A cysteine in a loop, flanked by a leucine and a proline, marks this site on the sulfur carrier protein TusA from the Terrabacteria group. The neighbouring helices add a hydrophobic patch, several lysines and an aspartate.

The target sequence is MDVLKEDQVLDCSGMLCPMPVVKTSKAIKAMEVGQVLKMVATDPGAPPDMEAWSRQTGNELLRSSQEDGKFVFFIRRSK

The starting design, a 93-residue minibinder, is GSEELREEIIKILTRILEEALKGKKRKKVKKLIRLFQKDFSEEDIEDMVDLIFETAEEYGDPETALRWLLRMVFQNARKKDLEEILKIVKEVQ

Folding the sequences together gives this model.
């Protein structure tokens, strides 16, 4: 089982949807293909938004989990 | 009722987005988002608009682009706010 290591961290705690997706999209564009973003959000709408965004953009949602009451995502820029 | 108001708002937003995509009229969508996202910086509003047009055009998914617009308009909306929302979207239309 591979250990996920992020190249960048984006903290979207306290942001209402769709702002976590908006900020993720911007952050991913500034990263190199193959790099991994760790994004943290608190809005319960973030998981379905991130799933939709990942499906549409082709950026890989490597992990979607909950840690200490927050939603944590690992995304690889694939294009 | 409130469901009828919501449906009418969605129809108008759908037309606004369709017209913007056909004519590349980004400004109308930006004006709409600015009216509902007053507490955000101009940079953040531009990022919201970017998400919508990239989704529709670059990724070829106007249905999901509409979903983002709807979430930006209905964020924190309550039943009492639907008539107010309808007024605003009709004026932008």
């Amino acid at each position: 089982m591979d250990v996920l290591k992020e190249d960048q961290v984006l903290d979207c705690s306290g942001m209402l949807c769709p702002m976590p997706v908006v900020k993720t999209s911007k952050a991913i564009k500034a990263m190199e293909v193959g790099q991994v973003l760790k994004m943290v959000a608190t809005d319960p709408g973030a998981p379905p938004d991130m799933e939709a965004w990942s499906r549409q953009t082709g950026n890989e949602l490597l992990r979607s989990s909950q840690e200490d009451g927050k939603f944590v995502f690992f995304i690889r820029r694939s294009k | 009722g409130s469901e009828e108001l919501r449906e009418e708002i969605i129809k108008i937003l759908t037309r606004i987005l369709e017209e913007a995509l056909k004519g590349k009229k980004r400004k109308k969508v930006k004006k709409l988002i600015r009216l509902f996202q007053k507490d955000f910086s101009e940079e953040d509003i531009e990022d919201m608009v970017d998400l919508i047009f990239e989704t529709a055009e670059e990724y070829g998914d106007p249905e999901t682009a509409l979903r983002w617009l709807l979430r930006m308009v209905f964020q924190n909306a309550r039943k009492k706010d639907l008539e107010e929302i309808l007024k605003i979207v009709k004026e932008v239309q």

Every structure and every gain or loss of binding described here comes from computational prediction, not measurement. The binder meets the target mainly through its third and fourth helices. Each design is compared with the parent sequence, meaning the best one up to that point.

We begin with D47F in helix 3, where the binder's Asp47 lies against the target's Lys26 and forms a salt bridge with it. In the prediction, the D47F variant looks like a worse binder than the parent sequence. Phe47 still touches the lysine but cannot pair with its charge, which is the likely cost. Asp47 stays.

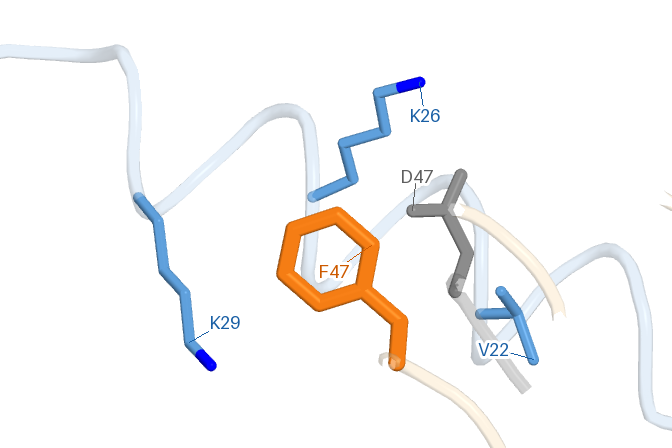
D47F beside target Val22, Lys26 and Lys29, with the old side chain in gray, the new one in orange and target residues in blue. Throughout, dashed lines are the polar contacts of just the one model drawn; the text follows the consensus of the predictions, so the two can differ.

W68E changes a helix 4 tryptophan that rests against the target's Val21, Asp49 and Trp53. If W68E is tested, it is predicted to come out ahead of the parent sequence. Glu68 touches the target's Ala52, and the binder shifts: its Met72 reaches target Val21 and Asp49, and its Val73 reaches target Pro18, although its Arg71 loses a salt bridge to Asp49. My reading is that the bulky indole was keeping helix 4 from a better seat. W68E is carried forward.

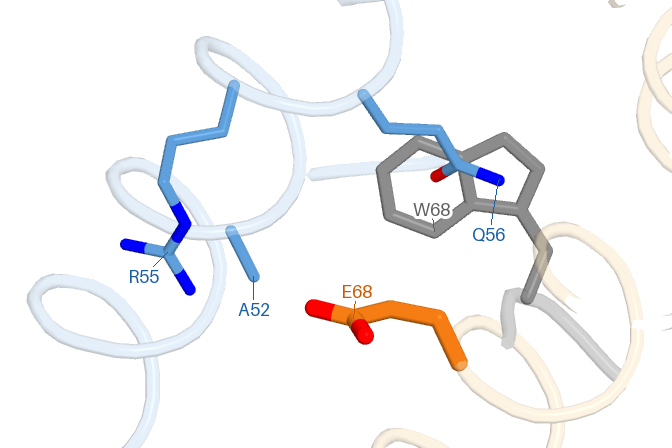
W68E near target Ala52, Arg55 and Gln56, with the old binder laid onto the new pose.

E68Y replaces that new glutamate, which touches the target's Ala52. For this binder, E68Y is predicted to be binding-neutral. The pose shifts again, with Tyr68 meeting target Pro18 and the binder's Met72 leaving target Val21. Since tyrosine does as well as glutamate, the earlier gain probably owes more to removing tryptophan than to adding a charge. Glu68 remains.

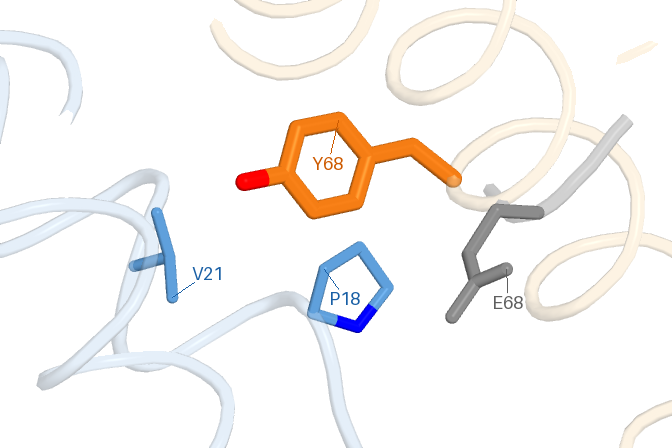
E68Y near target Pro18 and Val21, with the old binder superposed on the new pose.

Y59Q alters a binder loop where Tyr59 leans on the target's Thr57. As modelled, the Y59Q variant looks like a better binder than the parent sequence. Gln59 lies against target Gln56 and hydrogen-bonds to its backbone, while the binder's Gln75 picks up a contact with target Cys17. A flexible amide may suit this polar edge better than a ring does. Y59Q joins W68E in the parent sequence.

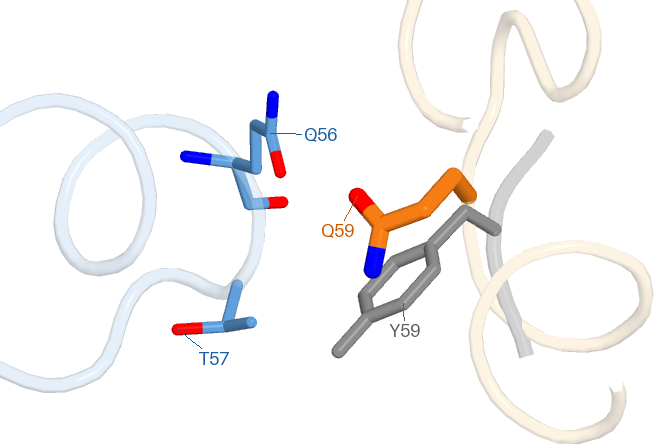
Y59Q with the target's Gln56 and Thr57.

A65L enlarges a helix 4 alanine that only grazes the target's Gln56. If A65L is tested, it is expected to fall behind the parent sequence. Leu65 makes no more of Gln56 than alanine did. Elsewhere some contacts form and others go, including a salt bridge from binder Glu43 to target Lys26, but none clearly explains the loss. Ala65 is kept.

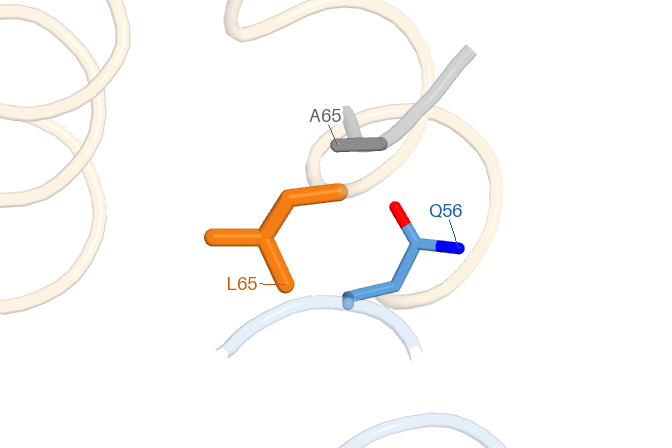
A65L next to the target's Gln56.

Further along helix 4, Q75Y replaces a glutamine that touches the target's Cys17 and hydrogen-bonds to its Asp49. For this binder, Q75Y neither helps nor hinders predicted binding. Tyr75 keeps the cysteine contact and reaches target Gly45, but gives up the hydrogen bond, so the two effects may cancel. The change is not taken up.

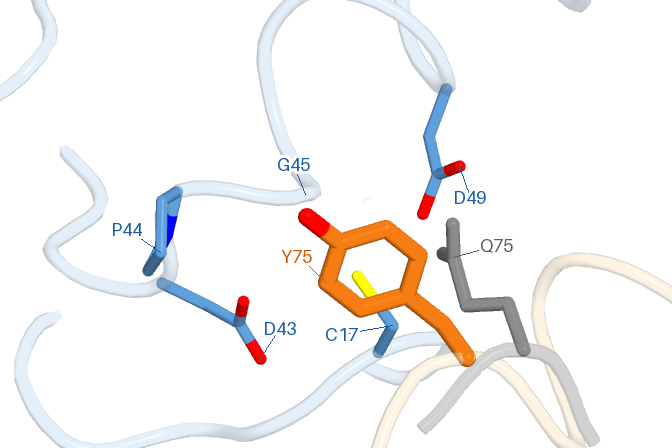
Q75Y among target residues including Cys17, Gly45 and Asp49.

E57A removes a helix 3 glutamate that has no persistent contact with the target. The E57A variant looks like neither a better nor a worse binder than the parent sequence in the prediction. Ala57 also stays clear of the target, so this charge seems to matter little to the interface. Glu57 is left in place.

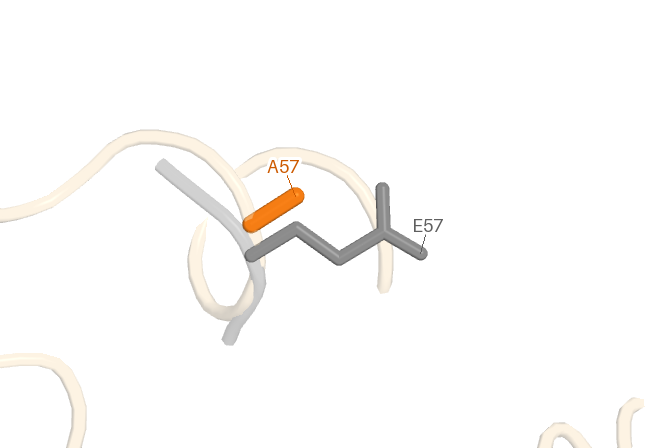
E57A, with no target residue near enough to be drawn.

D47W returns to the binder's Asp47, which now forms salt bridges with both Lys23 and Lys26 of the target. Put to the test, D47W is predicted to come out far behind the parent sequence. Trp47 lies along Lys26, and both salt bridges are gone. Phenylalanine and tryptophan have now each lost here, suggesting that covering these lysines is no substitute for balancing their charge. Asp47 is retained.

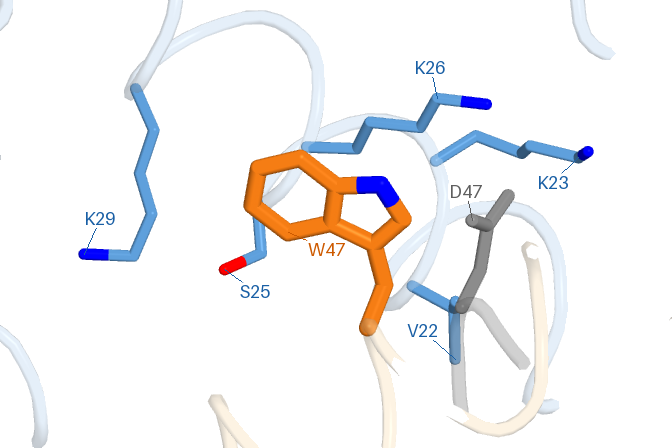
D47W with target Val22, Lys23, Ser25, Lys26 and Lys29.

Q75T shortens the binder glutamine that reaches the target's Cys17 and Asp49. For this binder, Q75T is computed to be binding-neutral. Thr75 merely brushes Asp49, with neither the hydrogen bond nor the cysteine contact. With both a larger and a smaller residue tolerated, position 75 probably bears little of the load. The parent sequence keeps Gln75.

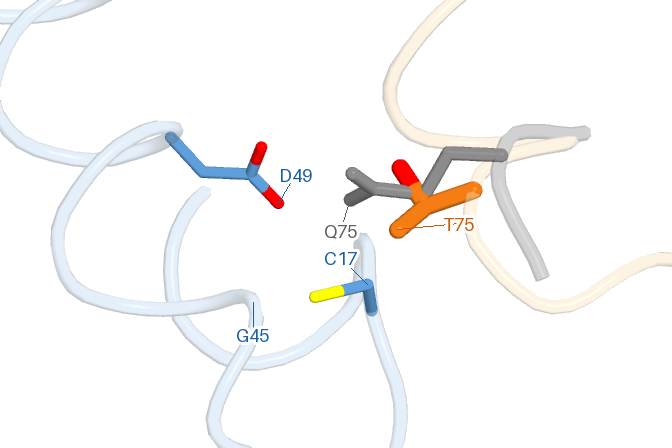
Q75T near target Cys17, Gly45 and Asp49.

M72H changes the helix 4 methionine that sits against the target's Val21 and Asp49. The modelled M72H variant looks like a far worse binder than the parent sequence. His72 trades both contacts for one with target Ala52, and the binder's Gln75 comes off Cys17. A rigid, polar ring presumably cannot follow the hydrophobic surface as methionine does. Met72 stays.

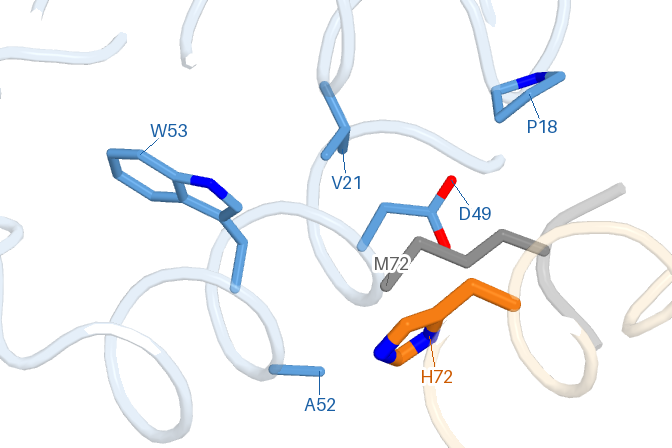
M72H with target Pro18, Val21, Asp49, Ala52 and Trp53.

Next door, V73I adds a carbon to the binder valine that touches the target's Pro18. If V73I is tested, it is expected to come out level with the parent sequence. Ile73 holds the same contact, and the binder's Phe40 also meets the proline, apparently without net benefit. Val73 is kept.

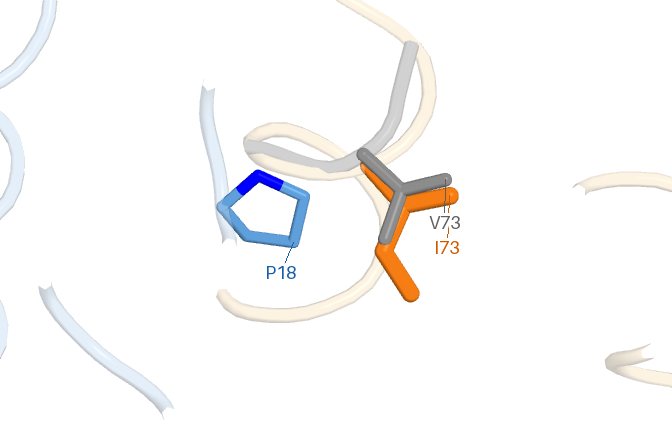
V73I beside the target's Pro18.

V73L puts leucine in place of the same valine, again at the contact with target Pro18. For this binder, V73L leaves predicted binding about where it was. Leu73 still touches the proline, although the binder's Gln59 loses its hydrogen bond to the backbone of target Gln56. Any of these three aliphatic side chains seems to serve, and the parent sequence is unchanged.

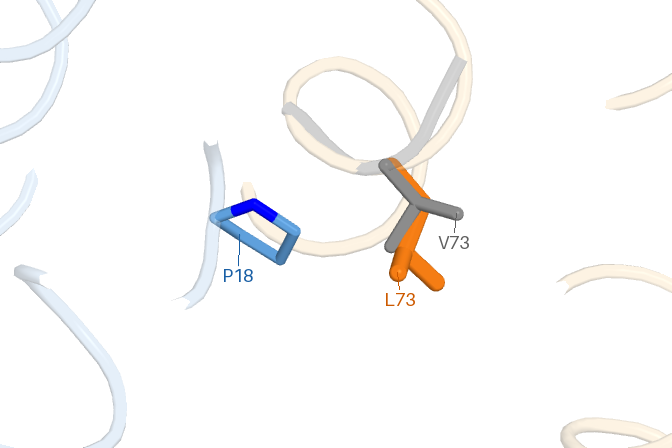
V73L beside the target's Pro18.

M72F puts phenylalanine where the binder's methionine meets target Val21 and Asp49. By prediction, the M72F variant looks like a much worse binder than the parent sequence. Phe72 keeps both contacts and adds target Ala52 and Trp53. Elsewhere, though, the binder's Met48 leaves target Pro18, its Gln75 leaves Cys17, and its Gln59 loses the backbone hydrogen bond. I suspect that the stiff ring fits only by unsettling the rest of the interface, so hydrophobicity alone is not enough here. The change is dropped.

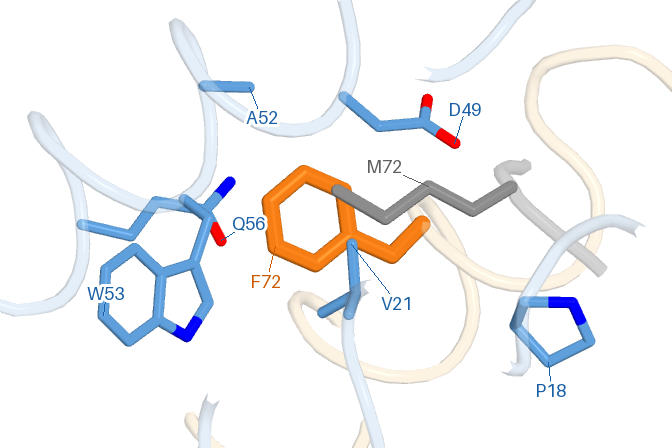
M72F among target Pro18, Val21, Asp49, Ala52, Trp53 and Gln56.

Back in helix 3, L51I moves the branch point of a leucine that rests on the target's Val22. If L51I is tested, it is predicted to finish far behind the parent sequence. Ile51 touches target Ser25 and Lys26 as well as Val22. That lysine swaps binder Glu43 for Asp50 as a salt-bridge partner, and the binder loses both the Gln59 hydrogen bond and the Gln75 contact with Cys17. Isoleucine's particular shape may sit awkwardly, but the contacts do not account for so large a loss. Leu51 remains.

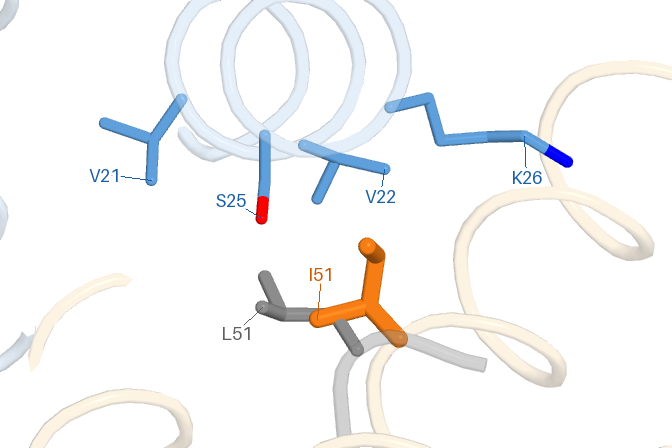
L51I with target Val21, Val22, Ser25 and Lys26.

D44A trims a helix 3 aspartate that touches the target's Met19 and forms a salt bridge with its Lys23. For this binder, D44A hinders predicted binding. Ala44 still reaches Met19, but the salt bridge goes, as does the hydrogen bond from the binder's Gln59. As at position 47, the likely cost is taking an acidic partner away from a target lysine. Asp44 is retained.

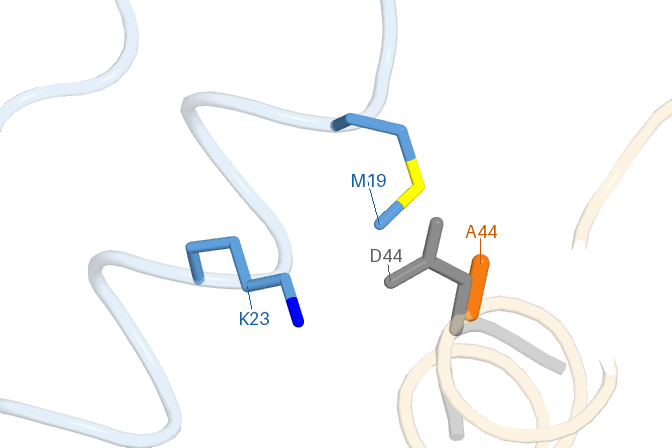
D44A with the target's Met19 and Lys23.

E54D shortens a helix 3 glutamate lying against the target's Lys29. As computed, the E54D variant looks no better and no worse a binder than the parent sequence. Asp54 forms a salt bridge with the lysine, and the binder's Met72 gains a contact with target Pro18. The negative charge was already nearby, which may be why the new pairing adds so little. Glu54 stays.

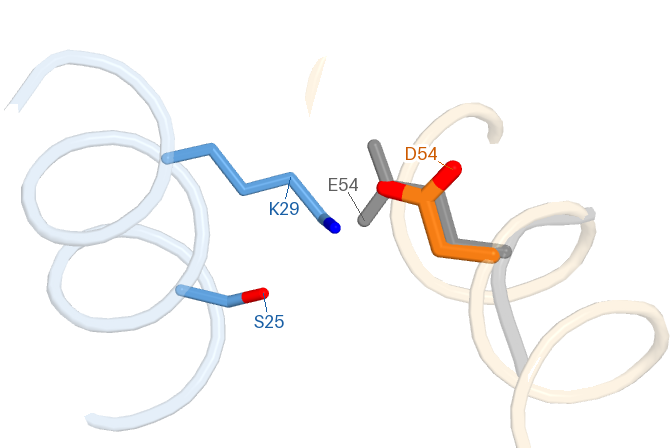
E54D near target Ser25 and Lys29.

Q37M changes a glutamine in a binder loop that makes no lasting contact with the target. If Q37M is tested, it is expected to come out ahead of the parent sequence. Met37 settles against target Pro18, and the binder's Leu51 gains target Ser25. The added hydrophobic cover on the proline seems to outweigh the loss of the binder's Glu43 salt bridge, Gln59 hydrogen bond and Gln75 contact with Cys17. That hydrogen bond, then, may not be the whole reason Y59Q helped. Q37M is carried forward.

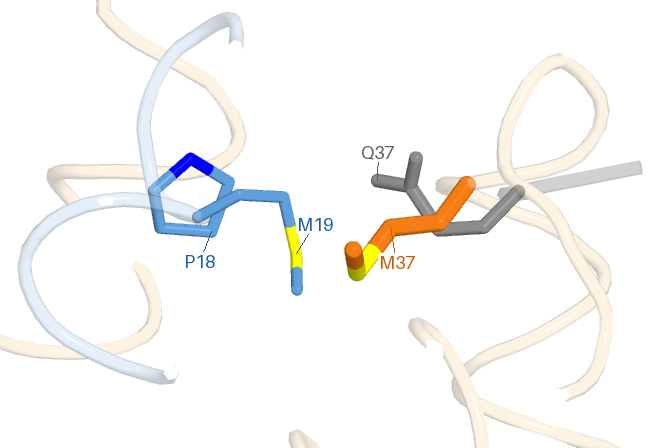
Q37M with the target's Pro18 and Met19.

M72H comes up again in this new parent sequence, where Met72 touches the target's Pro18 as well as Val21 and Asp49. For this binder, M72H is predicted to hinder binding severely. This time His72 keeps Val21 and Asp49 and even hydrogen-bonds to the aspartate, but it misses Pro18, and the binder's Gln75 loses its own bond to Asp49. Every ring tried here fares badly, which points to methionine's slim, flexible shape as the thing that matters. Met72 is kept.

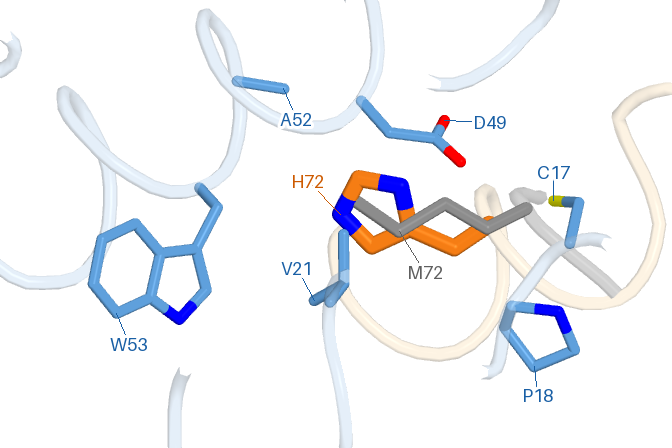
M72H among target Cys17, Pro18, Val21, Asp49, Ala52 and Trp53.

L51V shrinks the binder leucine that now contacts target Val22 and Ser25. In the prediction, the L51V variant looks about as good a binder as the parent sequence. Val51 holds both contacts, and binder Asp50 gains a salt bridge with target Lys26. Valine branches at the same carbon as isoleucine, so branching alone is unlikely to explain the L51I result, though the two were made in different parent sequences. Leu51 stays.

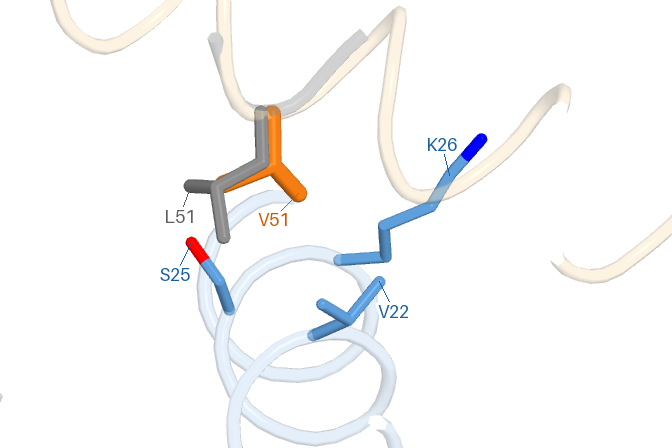
L51V with target Val22, Ser25 and Lys26.

The best design overall is Q37M+Y59Q+W68E. It is predicted to bind far better than the starting design, and its interface is modelled with confidence.

Its sequence is GSEELREEIIKILTRILEEALKGKKRKKVKKLIRLFMKDFSEEDIEDMVDLIFETAEEQGDPETALRELLRMVFQNARKKDLEEILKIVKEVQ

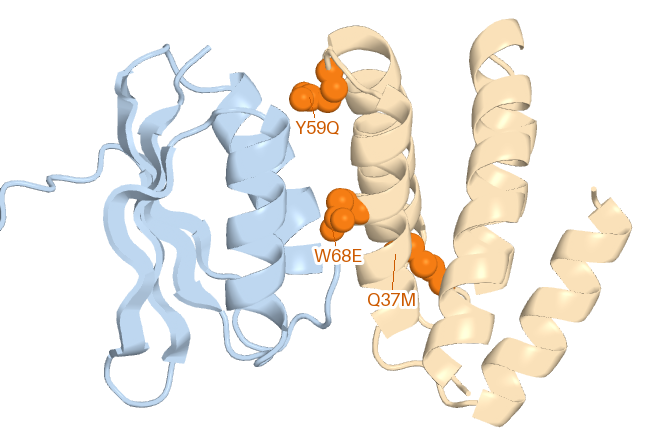
The whole final complex, with the target in pale blue, the binder in pale orange and the side chains of Q37M+Y59Q+W68E as orange spheres.

For this target, the predictions favor hydrophobic cover around Pro18 together with acids facing the lysines. The binder's Met37, Phe40, Met72 and Val73 surround the proline. Position 72, which also reaches target Val21 and Asp49, does best with methionine, whereas position 73 accepts valine, isoleucine or leucine. On helix 3, Asp44 and Asp47 supply the charge for target Lys23 and Lys26, and leucine or valine at 51 covers target Val22 and Ser25. Binder Glu58 pairs with target Lys29, though neither it nor Phe40 was varied.

Toward the target's Gln56 and Thr57, the predictions prefer glutamine to tyrosine at binder position 59, and glutamate or tyrosine to tryptophan at 68. Positions 54, 57 and 75 tolerate the changes tried. The choices to avoid, on these predictions, are removing the acid at 44 or 47, a ring at 72, isoleucine at 51 and leucine at 65, even where the new side chain touches more of the target.